Mutating a minibinder against TsaE

The target was the tRNA threonylcarbamoyladenosine biosynthesis protein TsaE, from Anaerolineae.

Target sequence: MDFISHSEAQTRRFGARLGKLLQGGEVIALQGALGSGKTRWVQGLALGLGVQEPVTSPTFTLIHEYHGRHTLYHIDMYRITQLAEALDLGLEDYLYGEGVCVIEWAERIAAALPRDHLWITFYHLDETKRRIVMHAAGDQHLKLLKEFQRLAFSMPVGHPS

Starting binder: MRRKSSYRGPSVEEFEERVAALSEEKAERFLKLLTALFKNYIESLQRRGKPIPAEPLDPRFFEDIRNRSESAKEAIVATYKAERELKASLQ

The two are predicted to dock like this:
């Protein structure tokens, strides 16, 4: 699935639509340059999960935990500099657990992701527009992506949420 | 969860104790994760023009670790030792 978001608000709205569909146990890998829309997408996911806490961009925290219909684990792989940190954090437990796992800079661990996952790539087009490419692997995430596509076609492009 | 800028990590002995507590299934999953992270670290060093020993650059390096190990846990510990040796060589 390949589409254009025309604003940060629209990116957050698309994230919220996906968040409403989450059942728990999803692994959502995010790839893209700094400022490409990943954080806005996560803010949307949290909104769709009913998270009441503010969702902020991590600066010094490797894993943020948010509580909604499901627990959302927001993981930033950019910040891991030593192998022992992965053991200390229990990263494999998040990847194979029952919560929703959303991973920024996931290309660092692409070969280690569960076979059933959703991969989302964000590209800059201009100051306001982003290209969002979504690829699902495995039955759970293929079903999720099909449902998301159906909802995305029902929503006006470019409207603030 | 927050990490300090001066994080040095556990000794090999401390790390091995932590790895011993993993189930076999978790150890296999963790080994894949460590291998991916170490490969990514090596690629980062290459992009930055750092001198890298020949061993971790060999395309069979991680396969050789796995083949000489009797378990995923042993391979995990060997991979951690290799990371520490690599980081020490860059000082």
């Amino acid at each position: 699935m390949d589409f254009i978001s025309h604003s940060e608000a629209q990116t957050r709205r698309f994230g919220a639509r996906l968040g409403k569909l989450l059942q728990g146990g999803e692994v959502i890998a995010l790839q893209g340059a700094l400022g490409s829309g990943k954080t806005r997408w996560v803010q949307g996911l949290a909104l769709g999960l009913g998270v009441q806490e503010p969702v902020t961009s991590p600066t010094f925290t490797l894993i943020h935990e948010y509580h909604g219909r499901h627990t959302l684990y927001h993981i930033d792989m950019y910040r891991i500099t030593q192998l022992a940190e992965a053991l200390d954090l229990g990263l494999e437990d998040y990847l194979y657990g029952e919560g929703v796992c959303v991973i920024e800079w996931a290309e660092r661990i692409a070969a280690a992701l569960p076979r059933d996952h959703l991969w989302i790539t964000f590209y800059h087009l201009d100051e306001t527009k982003r290209r969002i490419v979504m690829h699902a692997a495995g039955d759970q995430h293929l079903k999720l992506l099909k449902e998301f596509q159906r909802l995305a076609f029902s929503m006006p492009v470019g409207h603030p949420s | 969860m927050r990490r300090k800028s001066s994080y040095r990590g556990p000794s090999v002995e401390e790390f091995e104790e932590r790895v011993a507590a993993l189930s076999e299934e978790k150890a296999e999953r963790f080994l894949k994760l460590l291998t991916a992270l170490f490969k990514n670290y090596i690629e980062s060093l290459q992009r930055r023009g750092k001198p890298i020993p020949a061993e971790p650059l060999d395309p069979r390096f991680f396969e050789d670790i796995r083949n000489r190990s009797e378990s995923a846990k042993e391979a995990i510990v060997a991979t951690y030792k290799a990371e520490r040796e690599l980081k020490a060589s860059l000082q």

Every structure and binding outcome here was computed rather than measured.

1. We began with R3A+G9H, in the binder's opening loop. Arg3 had no stable contact, and Gly9 grazed the target's Gln82. The predicted effect on binding: essentially none. His9 hydrogen-bonded to Gln82 and Ala3 brushed the target's Phe60 and Thr61, but these contacts apparently added little. We kept the starting design.

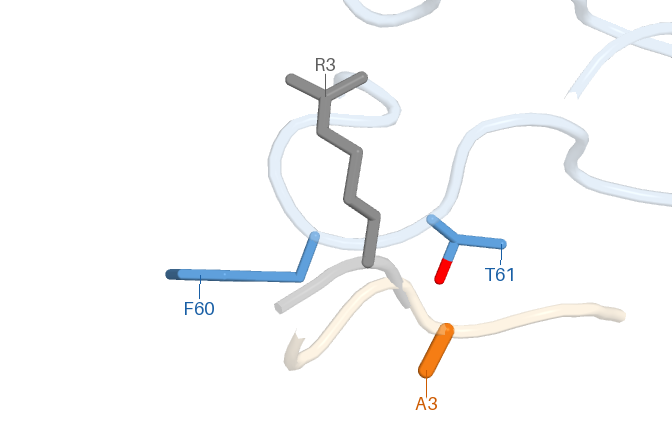
R3A near the target's Phe60 and Thr61, with the old side chain gray, the new one orange and target residues blue. The close-ups each come from a single predicted structure, whose polar contacts are dashed; a bond that most other predictions lack is treated as absent in the text.

2. N40S changed an asparagine in the binder's second helix that lay against the target's Arg108 and hydrogen-bonded to it. This mutant was predicted to bind better, and became the best design so far. Ser40 made the same contacts, so perhaps a shorter side chain simply supplied the bond more comfortably.

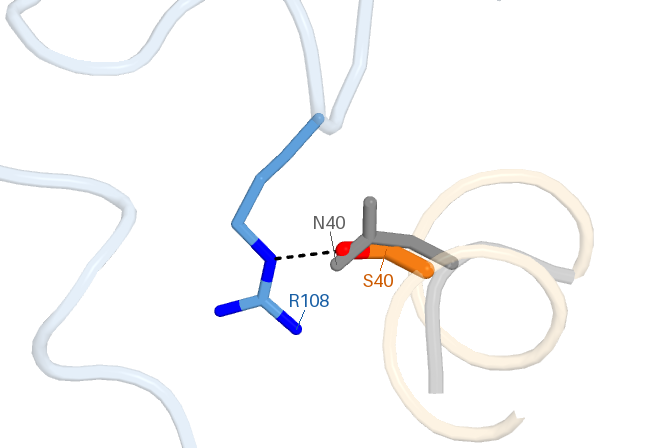
N40S beside the target's Arg108.

3. E83K+K87Y altered the fourth helix. The binder's Glu83 had rested on the target's Leu83 and hydrogen-bonded to its backbone, while Lys87 bonded to the backbone of the target's Thr81. In the model, the pair appeared to compromise binding severely, and was dropped. The mutant could not be placed reliably. Lysine cannot accept a hydrogen bond as glutamate does, and tyrosine lacks lysine's flexibility, so either might have undone a backbone contact.

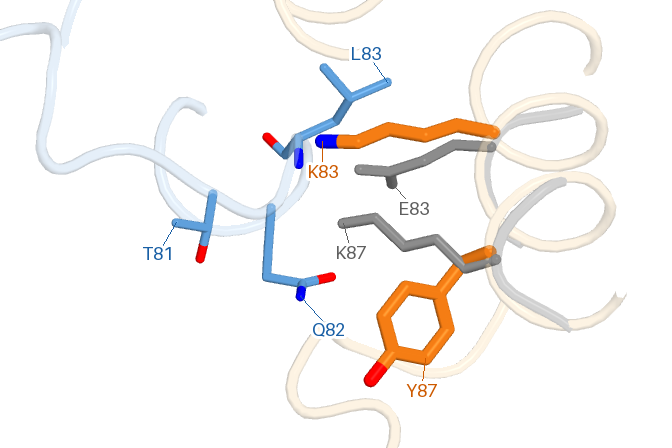
E83K+K87Y overlaid on the earlier pose, by the target's Thr81, Gln82 and Leu83.

4. R3P returned to the loop arginine that had no lasting hold on the target. The binder bearing it performed like the best design so far in the predictions, and was not kept. Pro3 found no partner either, suggesting that this side chain mattered little.

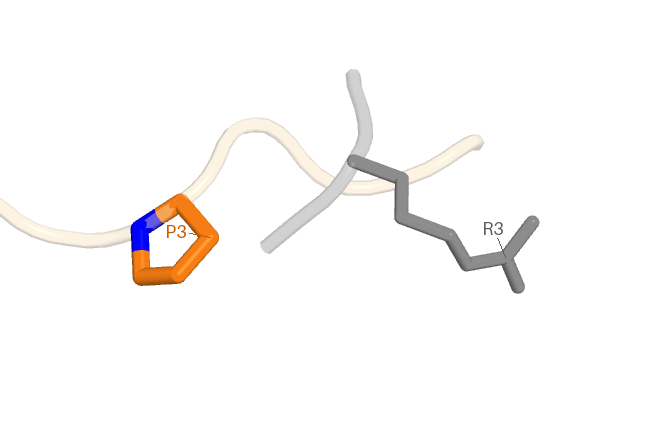
R3P, with no target residue near enough to draw.

5. R29H+L33F lay in the second helix, where Arg29 touched the target's Tyr96, and Leu33 nestled against its Leu91, Ile109 and Ala112. The computed verdict: unfavorable, so we moved on. His29 and Phe33 retained those partners, and Phe33 added the target's Leu95, but the binder's Leu37 lost the target's Ile80. The larger ring at 33 may have nudged the helix, though histidine could also have been responsible.

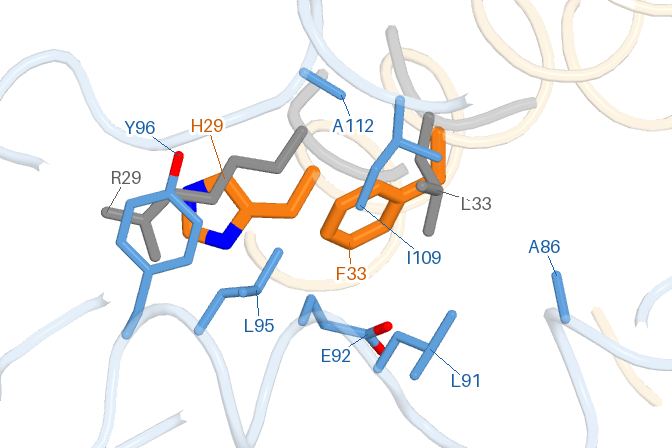
R29H+L33F among the target's Leu91, Leu95, Tyr96, Ile109 and Ala112.

6. R2F+K26Y replaced Arg2, which skimmed the target's Phe60, and Lys26, which formed a salt bridge with its Asp93 from the second helix. This mutant was expected to bind far worse, and was discarded. No trustworthy pose emerged. Tyrosine cannot supply the positive charge that suits Asp93, a plausible cause, although neither mutation was tested alone.

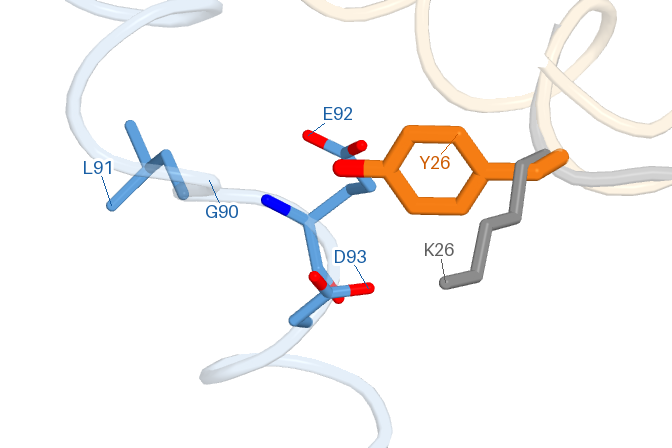
K26Y overlaid on the earlier pose, near the target's Glu92 and Asp93.

7. K26Q+S40N changed that same salt-bridging lysine, along with the serine bonded to the target's Arg108. By the calculation, this appeared to weaken binding, and we left it behind. Gln26 only brushed the target's Glu92 and Asp93, while Asn40 still bonded to Arg108. Undoing N40S probably cost something, and losing the salt bridge may have too.

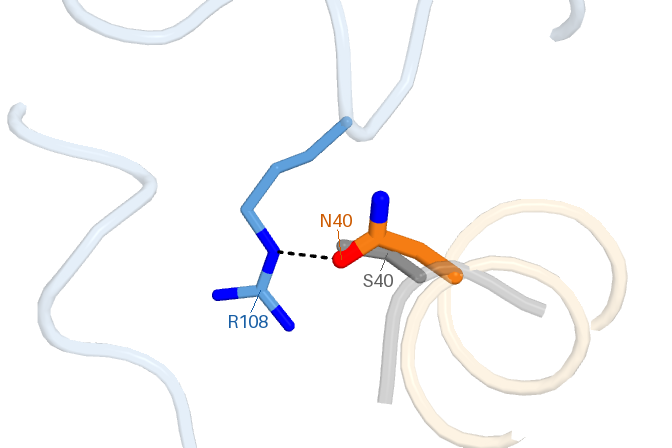
S40N beside the target's Arg108.

8. G9A+R18K+K32I spanned the loop and the first two helices. Gly9 had no steady partner here, Arg18 touched the target's Leu87 and paired with its Asp88, and Lys32 leaned on its Ala112. In the predictions this binder outperformed the best design so far, and replaced it. Ala9 grazed the target's Gln82, Lys18 kept the salt bridge, and Ile32 offered Ala112 a more hydrophobic neighbor. The binder's Arg2 and Lys4 also gained backbone hydrogen bonds, though its Ala36 and Leu37 lost some packing. No single mutation could be credited.

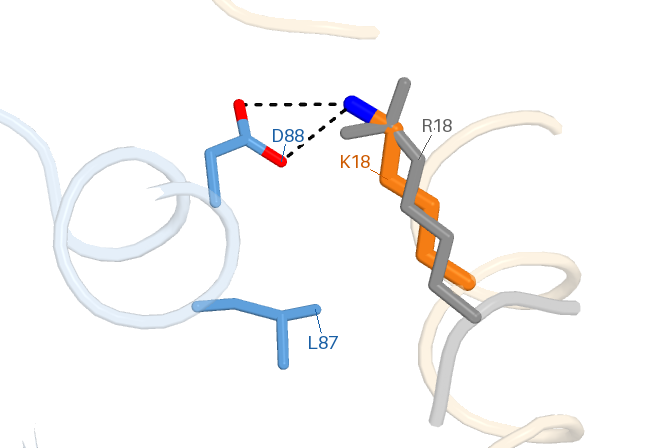
R18K by the target's Leu87 and Asp88.

9. R3P came up again, now with Arg3 resting on the target's Thr61. The modelled effect: no real change, so Arg3 stayed. Pro3 lightly touched the target's Phe60 and Thr61. The binder's Met1 gained Thr61 while its Arg2 lost a backbone bond to the target's Leu62, changes that may have offset each other.

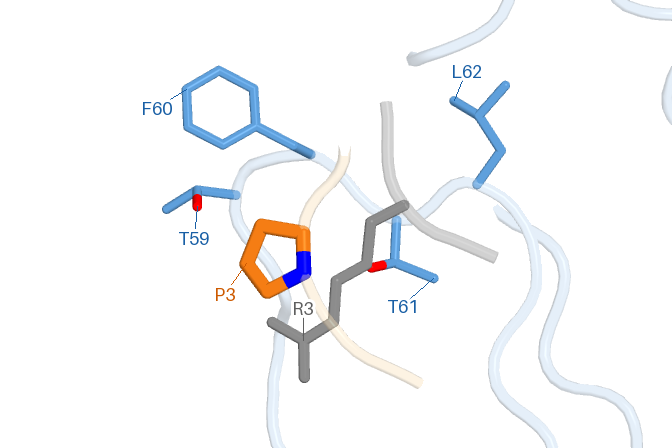
R3P alongside the target's Phe60, Thr61 and Leu62.

10. R2Q+K18Y replaced Lys18, the partner of the target's Asp88, and Arg2, which now paired backbone to backbone with the target's Leu62 and Ile63 and also bonded to the backbone of its Leu89. This mutant was predicted to bind much worse, and was set aside. Gln2 had no stable contact, Tyr18 lay on the target's Leu87 without a salt bridge, and the binder's Lys4 and Tyr7 lost hydrogen bonds. Removing positive charges near an acidic stretch of the target probably loosened the loop.

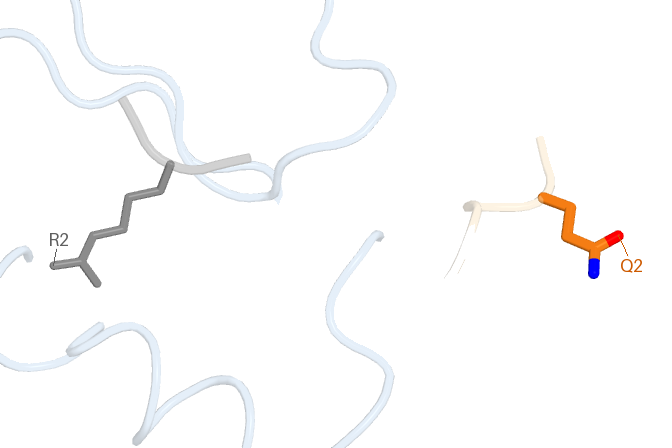
R2Q, with no target residue in drawing range.

11. R29F+F38L revisited the second helix, where Arg29 met the target's Tyr96 and Phe38 its Leu83. In the model, the pair appeared to boost binding, and we carried both forward. Leu38 still touched Leu83, while Phe29 spread across the target's Glu92, Leu95, Tyr96 and Ala112. Covering that largely hydrophobic patch was the likeliest benefit, though it was not isolated, and the opening loop lost some backbone bonds.

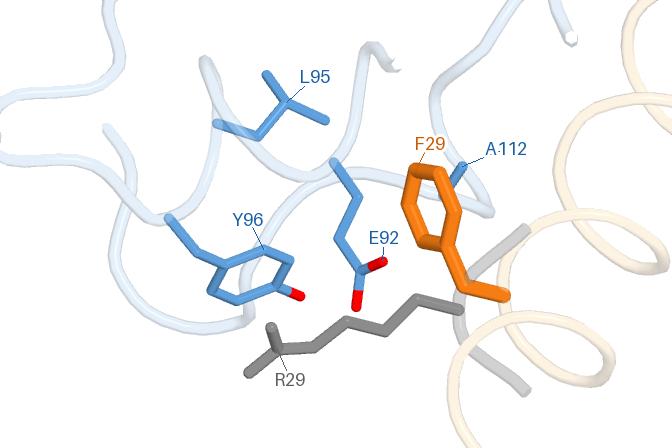
R29F against the target's Glu92, Leu95, Tyr96 and Ala112.

12. L22G+F29M changed that broadly packed phenylalanine and Leu22, a loop residue just reaching the target's Leu87. This binder underperformed the best design so far in the predictions, and was dropped. Gly22 lost its contact, and Met29, like arginine and histidine before it, reached only the target's Tyr96. The patch seemed to prefer a large hydrophobic ring, although glycine may also have made the loop too mobile.

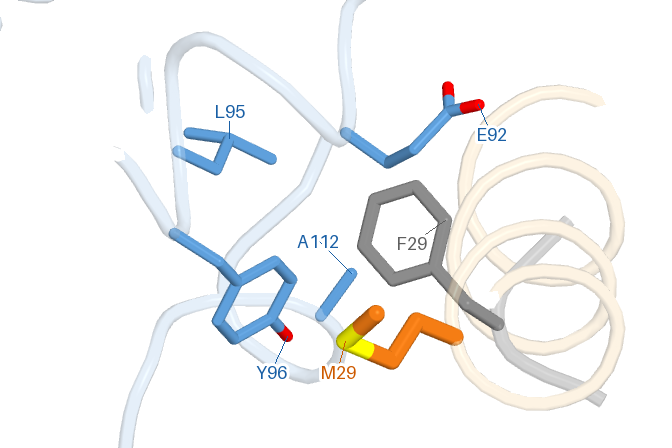
F29M near the target's Glu92, Leu95, Tyr96 and Ala112.

13. Y7R+F30I replaced Tyr7, which lay over the target's Gln82, Ala84 and Glu85 and hydrogen-bonded to its Asp88, and Phe30, which met its Leu87 from the second helix. The computed verdict: favorable, making this the best design so far. Ile30 kept Leu87, yet Arg7 merely grazed Gln82, so the mutated residues' contacts did not explain the gain. The loop may have settled better, since the binder's Met1 picked up the target's Thr61 and His64, and Arg2 regained its backbone bond to the target's Leu62.

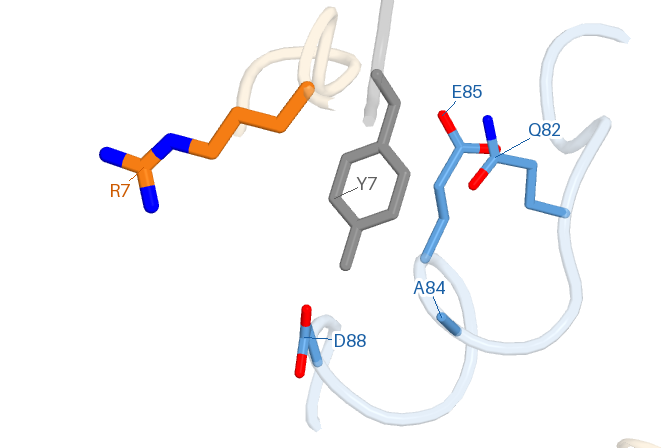
Y7R near the target's Gln82, Ala84, Glu85 and Asp88.

14. I32E+L37Y+E83Q involved the second and fourth helices. Ile32 had covered the target's Ala111 and Ala112, Leu37 sat against its Met77, Arg108 and Ile109, and Glu83 bonded to the backbone of its Leu83. This mutant was expected to bind far worse, and was not kept. Its placement was uncertain. A charge on a hydrophobic surface, crowding by tyrosine or a weaker hydrogen bond could each have contributed.

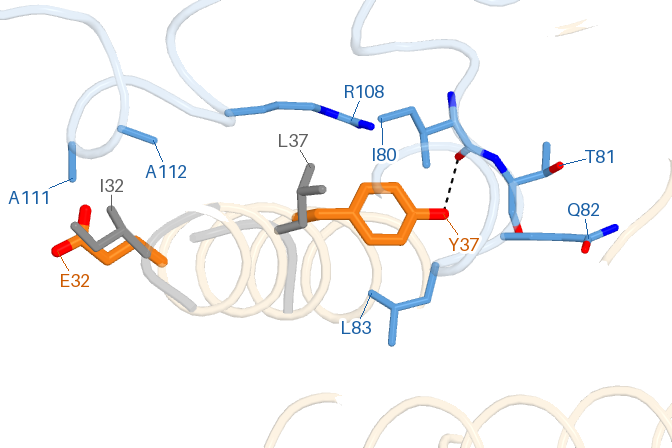
I32E+L37Y near the target's Ile80, Leu83, Arg108, Ala111 and Ala112.

15. R2K changed the loop arginine that paired with the target's Leu62 and Ile63 backbone, packed against its Ile63 and Leu89, and bonded to the backbone of its Asp88 and Leu89. By the calculation it appeared neutral, and Arg2 remained. Lys2 preserved everything except the Asp88 bond, suggesting that either long, positive side chain would serve.

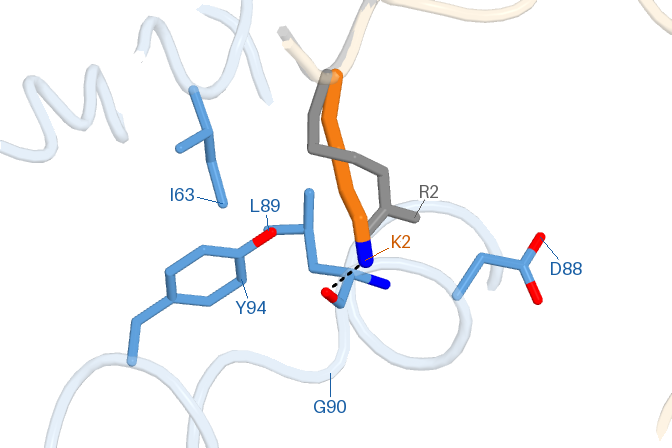
R2K among the target's Ile63, Asp88 and Leu89.

16. L38A shortened a second-helix leucine that by now only skimmed the target's Leu83. In the predictions this binder fell far below the best design so far, and was discarded. Ala38 still skimmed Leu83, but the binder's Arg2 lost its hold on the target's Leu62 and Ile63. The local contact could not explain so large a drop. Perhaps a bulky hydrophobic residue, leucine or phenylalanine, supported the binder's own fold.

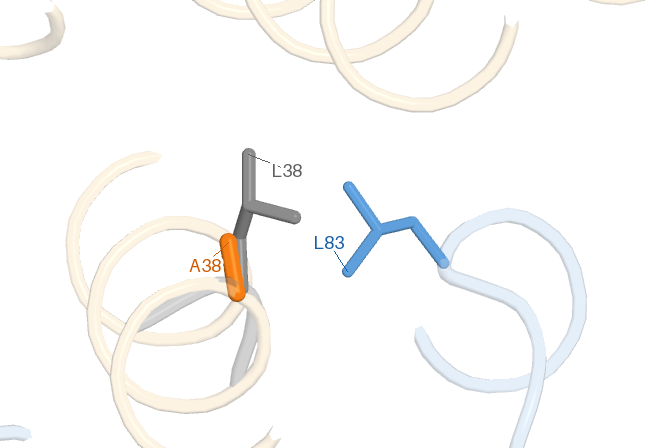
L38A beside the target's Leu83.

The best design overall was mutant 13, carrying Y7R+G9A+R18K+R29F+F30I+K32I+F38L+N40S. It had a confidently modelled interface and was predicted to bind far better than the starting binder.

Final binder: MRRKSSRRAPSVEEFEEKVAALSEEKAEFILILLTALLKSYIESLQRRGKPIPAEPLDPRFFEDIRNRSESAKEAIVATYKAERELKASLQ

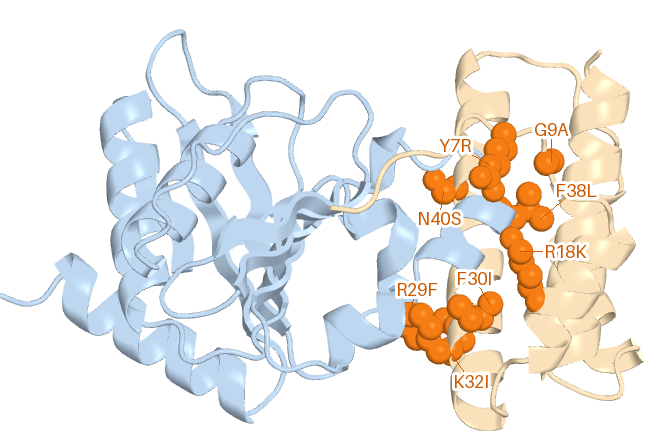
The final complex, with the target pale blue, the binder pale orange and the mutated side chains as orange spheres.

So what did TsaE want? The predictions favored a hydrophobic face on the binder's second helix: Phe29 over the target's Leu95 and Tyr96, aliphatic residues at 30, 32, 33, 34 and 37 against its Leu83, Leu87, Leu91, Ile109 and Ala112, and a bulky residue at 38. Around that face, they favored a small serine at 40 for the target's Arg108, positive side chains at 18 and 26 for its Asp88 and Asp93, and the binder's Glu83 and Lys87 bonding to target backbone. In the opening loop, arginine or lysine suited position 2, with Lys4 adding polar contacts, while position 3 was tolerant.

The clearest thing to avoid, by the predictions, was alanine at 38. With less certainty, because the mutations came in groups, they also disfavored removing those positive charges, putting rings at 33 or 37, placing an acid at 32, and disturbing the backbone bonds made by the fourth helix.